The target is gliding motility-associated lipoprotein GldH from Prevotella.

Target sequence: MRSKVYTLLYYIAFITLVINATSCDDPRTYDKYQTVSTRAWYRNDTLKFDIPRQWEGKYMLDIGVRTAKTFPYRGITFLINRKLISIKGKKKTTQNYRDTIRCQLIDNEGQVIGRDGISNNVFRSHIILLHLQRNDSMHITIQHNMSKDALQGVNNIGVRLTKAIK

Starting minibinder sequence: NEFFSAELPESPEERRRFLIRQKYYLYKELKRYPPGSRVREQIQFALDVLEDNLPEAAEDEAVFQRLVQILQVVVRAIEAEEEEEQ

Computed backbone of the complex, before any changes:
């Protein structure tokens, strides 16, 4: 009797653990990184991200940055173009937006703001909060807007779209 | 700024008070911007999300942290707009 009760409790605990491990409520609907040029990221090297059709709702759009440990700047400025594509029936309309975003990497006290990884420092900056209609999609382009044309030490640039909590 | 501190509130009551303070701050900031401006639309978005989620966020740390991230986005947008005005 007690052995069967403990065995049952063990199965319940194990099933609960498995359900939690396999039950993923991931609000990310797009999360892609691109590798920047091996020599340098030139200002006119435009990175393109194509976000497919989304469900209606409220979203958060973010830029991700992975840098070498030796990246020499405290921040990076980006030029971001968004082309919002809306489809209602057979009609397709577009809206274009331009944003200048500064991603601070090092705080005023000299500490890395992002996540310190083994081979990279990982940073994330918010671009904008978006209200999307059903079947909206976006084409996003990203360029750096630093004073120097050839930016060294950036490994990857990413775009993430996350559904807001409600 | 409270959003950039490592010491965010941990108890449900402290979280609730923190979120109520942010709601009040954002409501005041909303009035500074004309209807249709980008910053005003971002503030209104954050107020809507805050109102819808405040009870759950006070009790659930994961929901609270996500709401704080949304609020940080709006605060940074306000700060960026103020810098351009200077």
């Amino acid at each position: 009797m007690r052995s069967k009760v403990y065995t049952l409790l063990y199965y319940i605990a194990f099933i609960t653990l498995v359900i939690n491990a396999t039950s993923c409520d991931d609000p990310r609907t797009y999360d892609k990184y691109q590798t920047v040029s091996t020599r340098a990221w030139y200002r006119n090297d435009t990175l393109k991200f194509d976000i497919p059709r989304q469900w209606e709702g409220k979203y958060m759009l973010d830029i991700g940055v992975r840098t070498a440990k030796t990246f020499p700047y405290r921040g990076i400025t980006f030029l971001i173009n968004r082309k919002l594509i809306s489809i209602k029936g057979k009609k397709k309309t577009t809206q274009n937006y331009r944003d200048t975003i500064r991603c601070q990497l090092i705080d005023n006290e000299g500490q890395v703001i992002g996540r310190d990884g083994i081979s990279n420092n990982v940073f994330r900056s918010h671009i904008i909060l978006l209200h999307l209609q059903r079947n909206d999609s976006m084409h996003i382009t990203i360029q750096h807007n630093m004073s120097k044309d050839a930016l060294q030490g950036v490994n990857n640039i990413g775009v993430r779209l996350t559904k807001a909590i409600k | 700024n409270e959003f950039f501190s490592a010491e965010l509130p941990e108890s449900p009551e402290e979280r609730r008070r923190f979120l109520i303070r942010q709601k009040y701050y954002l409501y005041k900031e909303l009035k500074r911007y004309p209807p249709g401006s980008r910053v005003r639309e971002q503030i209104q978005f954050a107020l809507d999300v805050l109102e819808d989620n405040l009870p759950e966020a006070a009790e659930d740390e994961a929901v609270f942290q996500r709401l704080v991230q949304i609020l940080q986005v709006v605060v940074r947008a306000i700060e960026a707009e103020e810098e351009e005005e200077q």

All structures and effects on binding described here come from computation, not from experiment.

## Mutant 1: positions 66 and 73

With R66→Q/V73→T, both in helix 3 of the binder, predicted affinity falls. In the starting design, R66 hydrogen-bonds to the backbone of target K163 and lies against target I165, while V73 rests on target H126 and L129. The mutant cannot be placed reliably, so its contacts are unknown. Glutamine may lack the reach of arginine, or threonine's hydroxyl may be unwelcome beside a leucine.

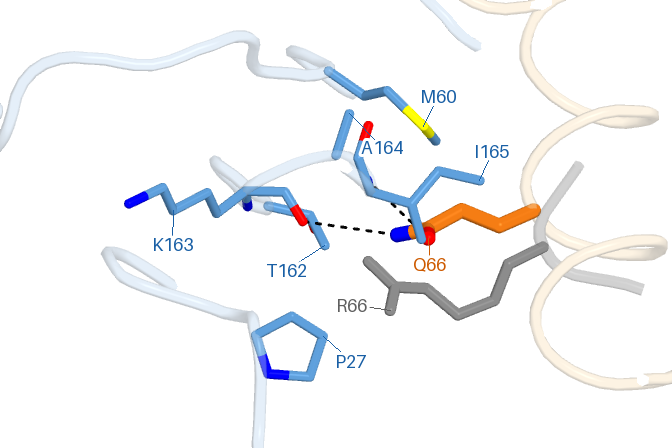
R66→Q, with the old side chain in gray, the new one in orange, and target residues including M60, T162, K163 and I165 in blue. Only one of the repeated predictions is pictured each time, with dashes for its possible hydrogen bonds; only those that persist from model to model count as bonds in the text.

## Mutant 2: positions 42 and 73

Q42→L/V73→A is predicted to bind worse than the starting design. Q42, in binder helix 2, touches target I128 and L129 and hydrogen-bonds to the L129 backbone. A leucine side chain cannot form that bond, and alanine at 73 offers less surface to the same target strand. Either loss could matter, but no dependable model of the complex emerges.

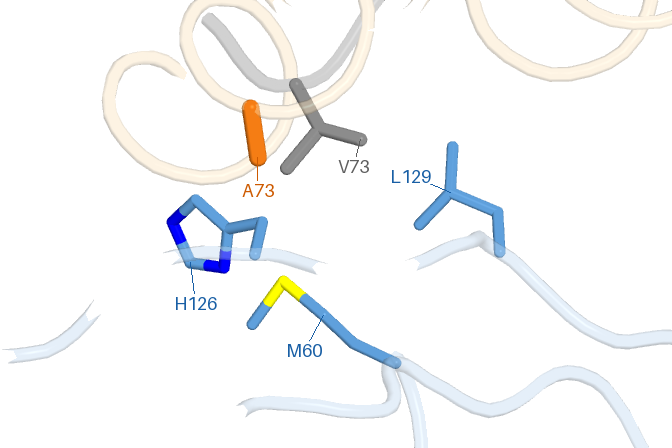
V73→A, superimposed on the earlier design's pose beside target M60, H126 and L129.

## Mutant 3: positions 52 and 53

The helix 2 changes D52→E/N53→H raise predicted affinity sharply, and this mutant becomes the best design so far. The local contacts do not explain why. D52 only grazes target K58 and E52 has no steady partner, while H53 keeps the contact of N53 with target I165 but loses the one with K166.

Elsewhere, binder F45 gains contact with target A164, and binder R66 now lies on target M60 and hydrogen-bonds to T162, although binder R38 leaves target I128. The pair may therefore act indirectly, seating the binder better near the target's C-terminus. Both changes are carried forward.

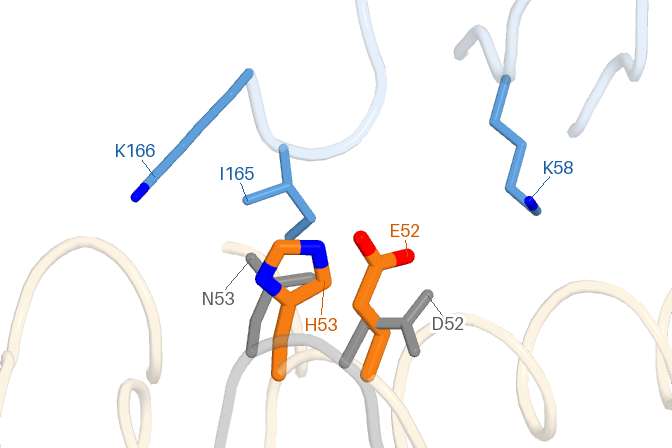
D52→E/N53→H, with target K58, I165 and K166.

## Mutant 4: positions 69 and 70

Q69→L/I70→A, in helix 3, is predicted to be strongly deleterious. In the best design so far, Q69 touches and hydrogen-bonds to target H126, and I70 sits against target M60 and L129. The mutant has no trustworthy bound arrangement. Leucine gives up the polar amide and alanine gives up most of a hydrophobic side chain that spans two target strands, so both are plausible causes.

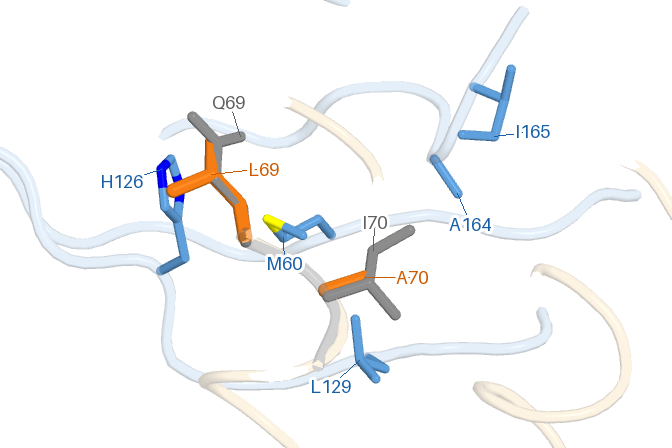
Q69→L/I70→A, overlaid on the earlier design's pose near target M60, H126 and L129.

## Mutant 5: positions 45 and 48

Predicted affinity falls steeply with F45→Y/D48→W in helix 2. F45 nestles among target K58, L129, L130 and A164, whereas D48 only brushes K58. Tyrosine may push a hydroxyl into largely nonpolar surroundings, and tryptophan puts a bulky ring in place of a negative charge near the lysine. The mutant's position on the target is too uncertain to check either idea.

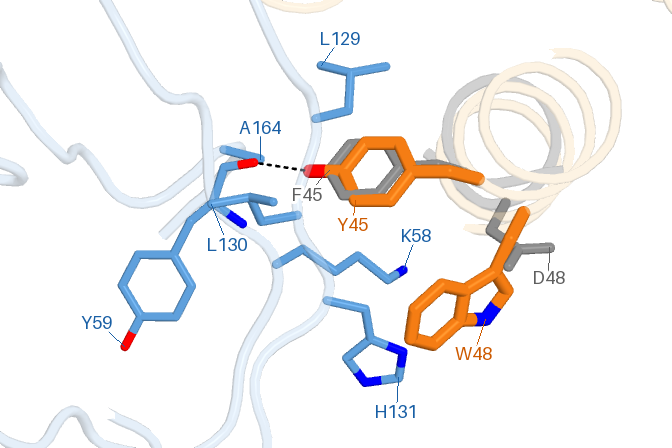
F45→Y/D48→W, with target K58, L129, L130, H131 and A164.

## Mutant 6: positions 56 and 67

The mutant E56→D/L67→A is predicted to bind much worse. E56, in helix 2, forms a salt bridge with target K166 that the shorter aspartate does not keep. L67, in helix 3, leans on target I165, which alanine scarcely reaches. Binder R66 also loses its packing against target M60 and A164 and its hydrogen bond to T162. A new salt bridge from binder E52 to target K58 apparently cannot offset this looser hold on the target's C-terminal region.

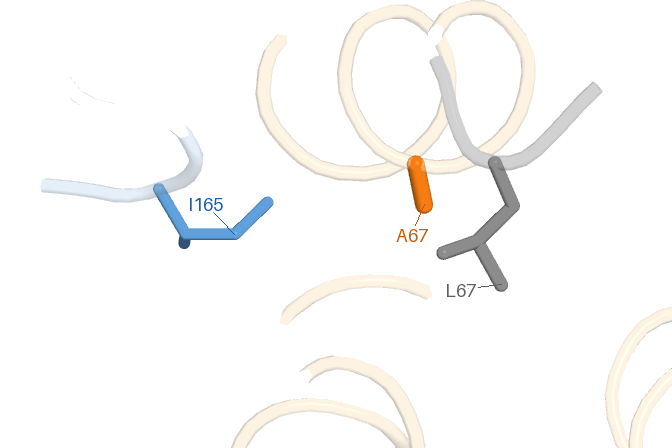
L67→A beside target I165.

## Mutant 7: positions 70 and 73

I70→N/V73→I brings a large drop in predicted affinity. These residues lie about a turn apart on helix 3, with I70 against target M60 and L129, and V73 against target H126, I128 and L129. Asparagine would put a polar amide on this mostly hydrophobic patch, and the extra carbon of isoleucine might crowd it. Without a reliable complex, both explanations remain tentative.

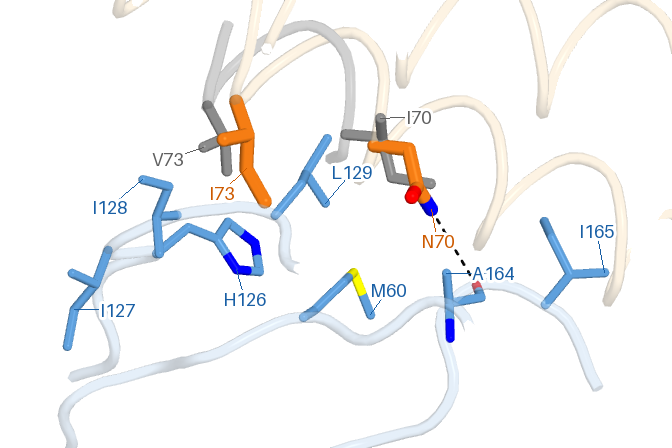
I70→N/V73→I, with target M60, H126, I128 and L129.

## Mutant 8: positions 48 and 66

D48→N/R66→Y is predicted to be highly deleterious, and the binder finds no well-defined placement. In the best design so far, R66 stretches along target M60, A164 and I165 and hydrogen-bonds to T162 and the backbone of K163 and A164. A rigid tyrosine is unlikely to reproduce the work of a flexible side chain with several donors. Asparagine at 48 also removes a charge near target K58, so the loss cannot be assigned to position 66 alone.

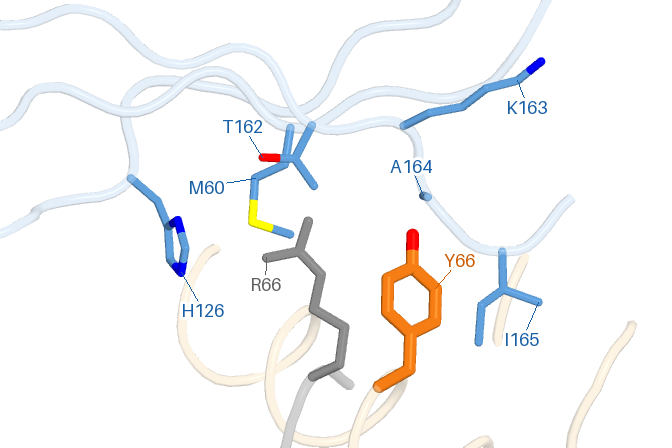
R66→Y among target M60, T162, K163, A164 and I165.

## Mutant 9: positions 38 and 56

R38→F/E56→D, in helix 2, is predicted to be roughly neutral and is not kept. R38 forms a salt bridge with target D99 and touches Y97, but also sits near the like charge of target R82. Phenylalanine trades this mixed electrostatic setting for hydrophobic contact with target I128, perhaps an even exchange.

D56 again loses the salt bridge to target K166. Unless F38 is compensating for it, that bridge matters little, which points to L67→A as the likelier problem in mutant 6.

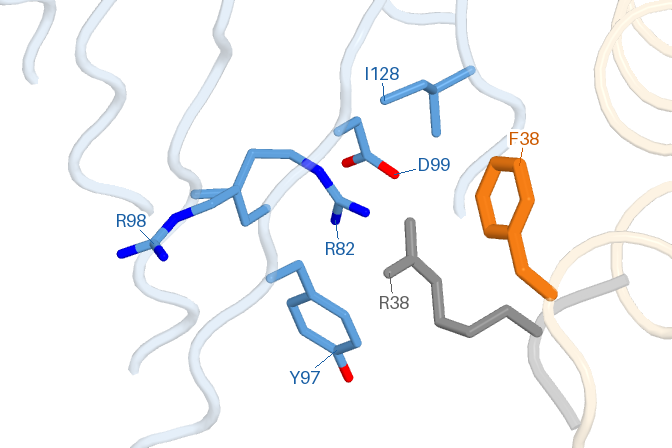
R38→F, with target R82, Y97, D99 and I128.

## Mutant 10: positions 38 and 42

With R38→L/Q42→R, predicted affinity falls a long way. L38 makes no lasting contact, so the salt bridge to target D99 goes with nothing in its place. R42 still touches target L129 but lacks glutamine's hydrogen bond to its backbone. Farther off, binder R66 loses target M60, T162 and I165, while binder E52 pairs with target K58. Changes in this part of helix 2 thus seem able to disturb the seating of helix 3.

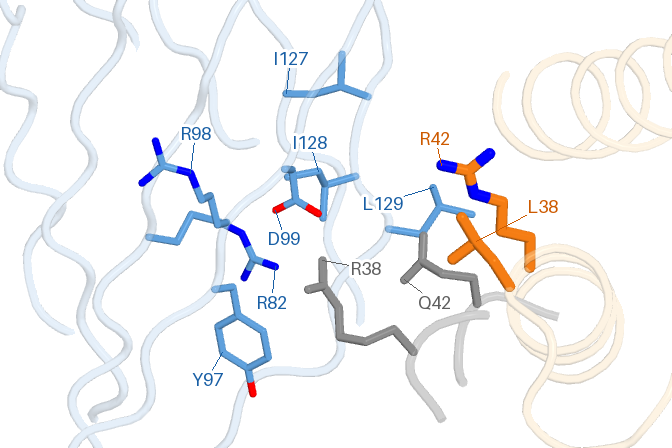
R38→L/Q42→R near target R82, Y97, D99, I128 and L129.

## Mutant 11: positions 42 and 49

Q42→G/V49→A is predicted to bind worse than the best design so far. Glycine loses the hydrogen bond to the backbone of target L129 and hardly meets that residue. V49, in helix 2, contacts target K58 and I165, whereas alanine only skims I165. Helix 3 contacts also rearrange: R66 and I70 give up target M60 as Q69 picks it up, and target I165 passes from R66 to I70. The smaller residues probably leave the interface underfilled.

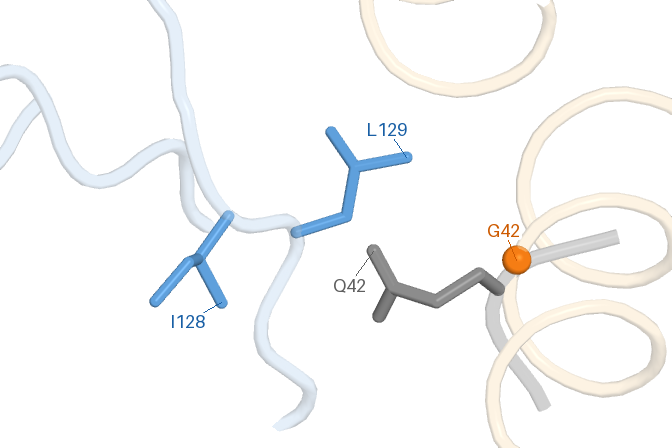
Q42→G beside target I128 and L129.

## Mutant 12: positions 38 and 53

A large loss of affinity is predicted for R38→E/H53→W. Glutamate reverses the charge that pairs with target D99 and could repel it, despite the positive target R82 nearby. Tryptophan may be too large for the place histidine occupies against target I165. The modelled complex is too uncertain to distinguish these possibilities.

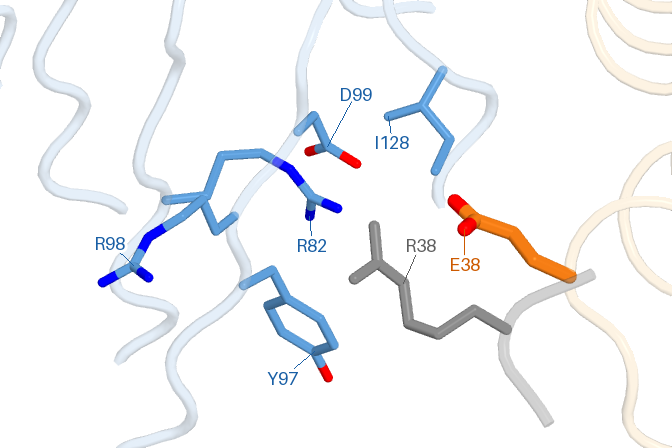
R38→E, with target R82, Y97, R98 and D99.

## Mutant 13: positions 56 and 76

E56→P/R76→P is predicted to be severely deleterious. The salt bridge from E56 to target K166 disappears, as does the hydrogen bond from R76, in helix 3, to the backbone of target H126. Neither proline holds a contact, the binder shifts, and its R66 lets go of target M60 and T162. Proline lacks the backbone NH that helices rely on, so distortion of the binder may add to the cost.

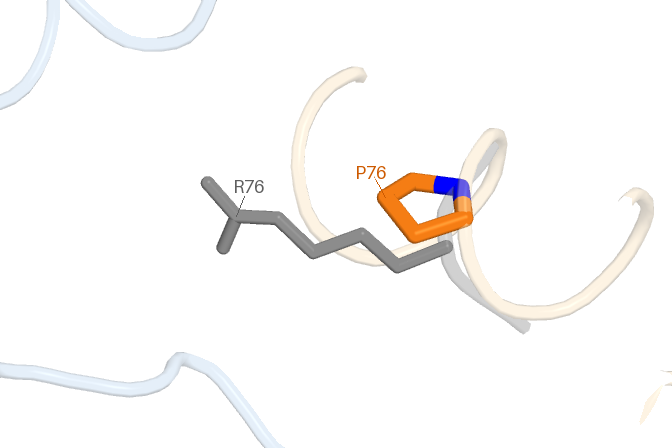
R76→P, with the old binder laid onto the new pose and no target residue close enough to draw.

## Mutant 14: positions 42 and 73

Predicted affinity drops heavily for Q42→Y/V73→A, and no clear binding mode is found. Tyrosine is probably ill-shaped to replace the hydrogen bond from Q42 to the backbone of target L129, and alanine would cover less of target H126, I128 and L129 than valine does. Mutant 2 also changes both positions, so their separate contributions remain unresolved.

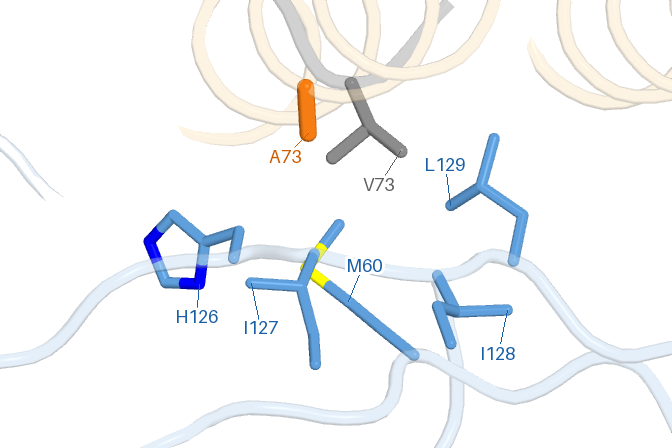
V73→A, placed on the earlier design's pose with target H126, I128 and L129.

## Mutant 15: positions 66 and 73

R66→V/V73→F is predicted to bind far worse, with no dependable placement on the target. The valine side chain at 66 can make none of arginine's hydrogen bonds to target T162, K163 and A164, and phenylalanine may overfill the space at 73. Threonine, alanine, isoleucine and phenylalanine at 73 all appear in poorer mutants, which suggests a close fit for valine, though each comes with a second change.

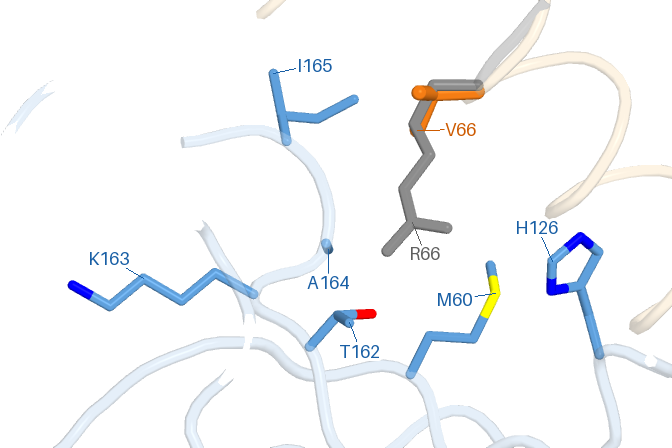
R66→V, superimposed on the earlier design's pose near target M60, T162, K163 and A164.

## Mutant 16: positions 46 and 48

A46→G/D48→E, in helix 2, is predicted to be strongly beneficial, and both changes join the best design so far. Where D48 only brushes target K58, the longer glutamate lies along the lysine, forms a salt bridge with it and hydrogen-bonds to target H131. Binder E52 now pairs with K58 too. Binder F45 gains target H131, and binder I70 gains target I165 as binder L67 loses it.

The extra reach of E48 is the most visible explanation. Position 46 has no steady target contact before or after, but an indirect contribution from glycine cannot be excluded.

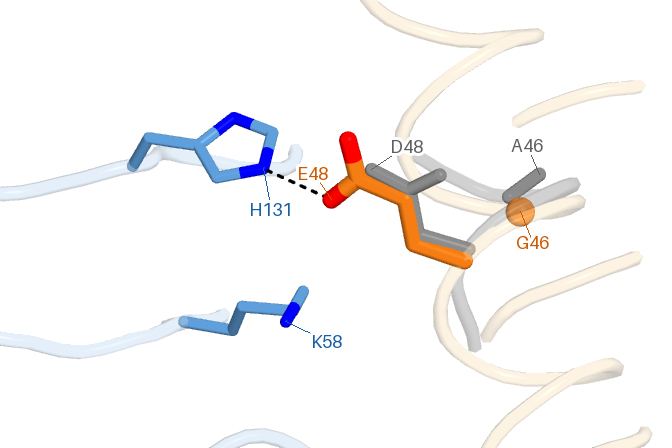
A46→G/D48→E, with target K58 and H131.

## Mutant 17: positions 7 and 62

Predicted affinity is essentially unchanged by E7→K/A62→E, and the changes are not adopted. Position 7 lies in a binder loop and position 62 in helix 3, and neither keeps a contact with the target in either design. Altering charge at these sites away from the interface appears to have little net effect.

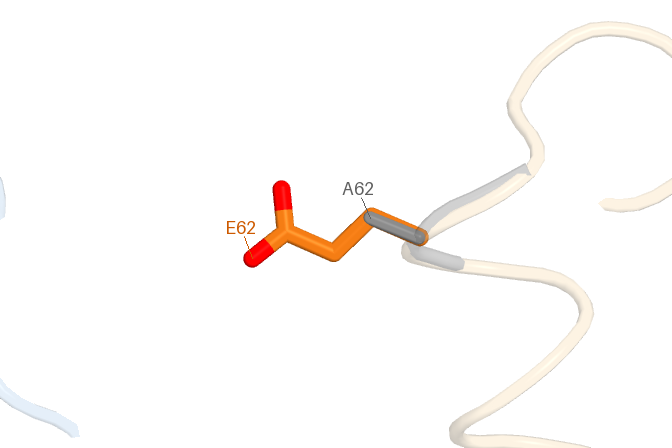
A62→E, with no target residue near enough to be shown.

## Mutant 18: positions 49 and 62

V49→L/A62→E lowers predicted affinity. V49 rests on target I165, but the longer leucine meets target K58 and A164 instead. Binder F45 loses target A164 and binder E48 loses its hydrogen bond to target H131, although binder R38 gains one to the backbone of target R98. E62 again has no steady partner and is also part of the neutral mutant 17, so crowding by leucine is the likelier cause.

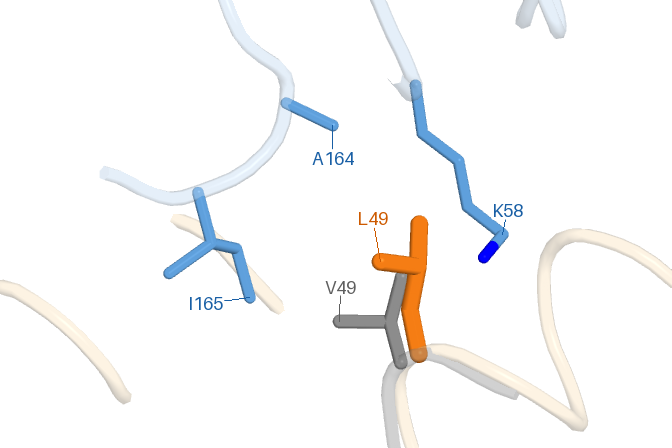
V49→L among target K58, A164 and I165.

## The resulting design

The best design overall is mutant 16, which carries A46→G/D48→E/D52→E/N53→H and is predicted to bind far better than the starting design. Its interface is modelled with confidence.

Final sequence: NEFFSAELPESPEERRRFLIRQKYYLYKELKRYPPGSRVREQIQFGLEVLEEHLPEAAEDEAVFQRLVQILQVVVRAIEAEEEEEQ

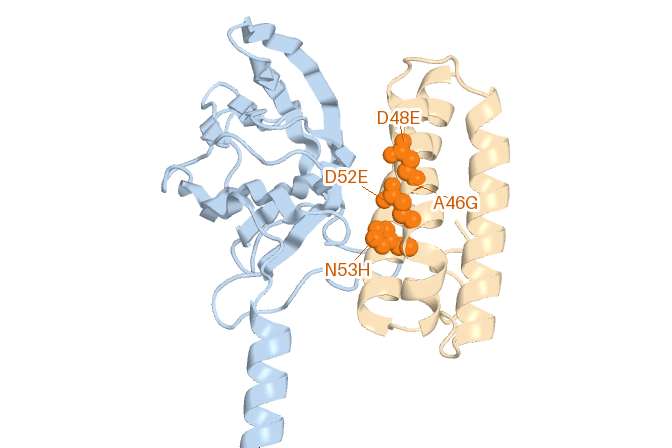
The whole final complex, with the target in pale blue, the binder in pale orange and the side chains that differ from the start as orange spheres.

## What GldH wants from a binder

The predictions favor two helices that cover the hydrophobic surface formed by M60, I128 and L129 in the target's strands and A164 and I165 in its C-terminal loop. On the binder, this calls for an aromatic ring at F45, a substantial aliphatic side chain at I70, and compact valines at 49 and 73. H53 and Q69 extend the cover to target I165 and H126, respectively.

Around this core, the predictions favor polar side chains with enough reach. Binder Q42 bonds to the backbone of target L129, and binder R66 to target T162 and the backbone that follows it. Glutamates at binder positions 48 and 52 pair with target K58, and E48 also reaches target H131. Binder position 38 appears to accept either arginine facing target D99 or phenylalanine against target I128.

The predictions disfavor shrinking, enlarging or adding polarity to the binder's core side chains, replacing Q42 or R66, placing an acid at 38, and putting proline in the binding helices. Because every mutant carries two changes, these preferences are firmer for the pairs than for any single position.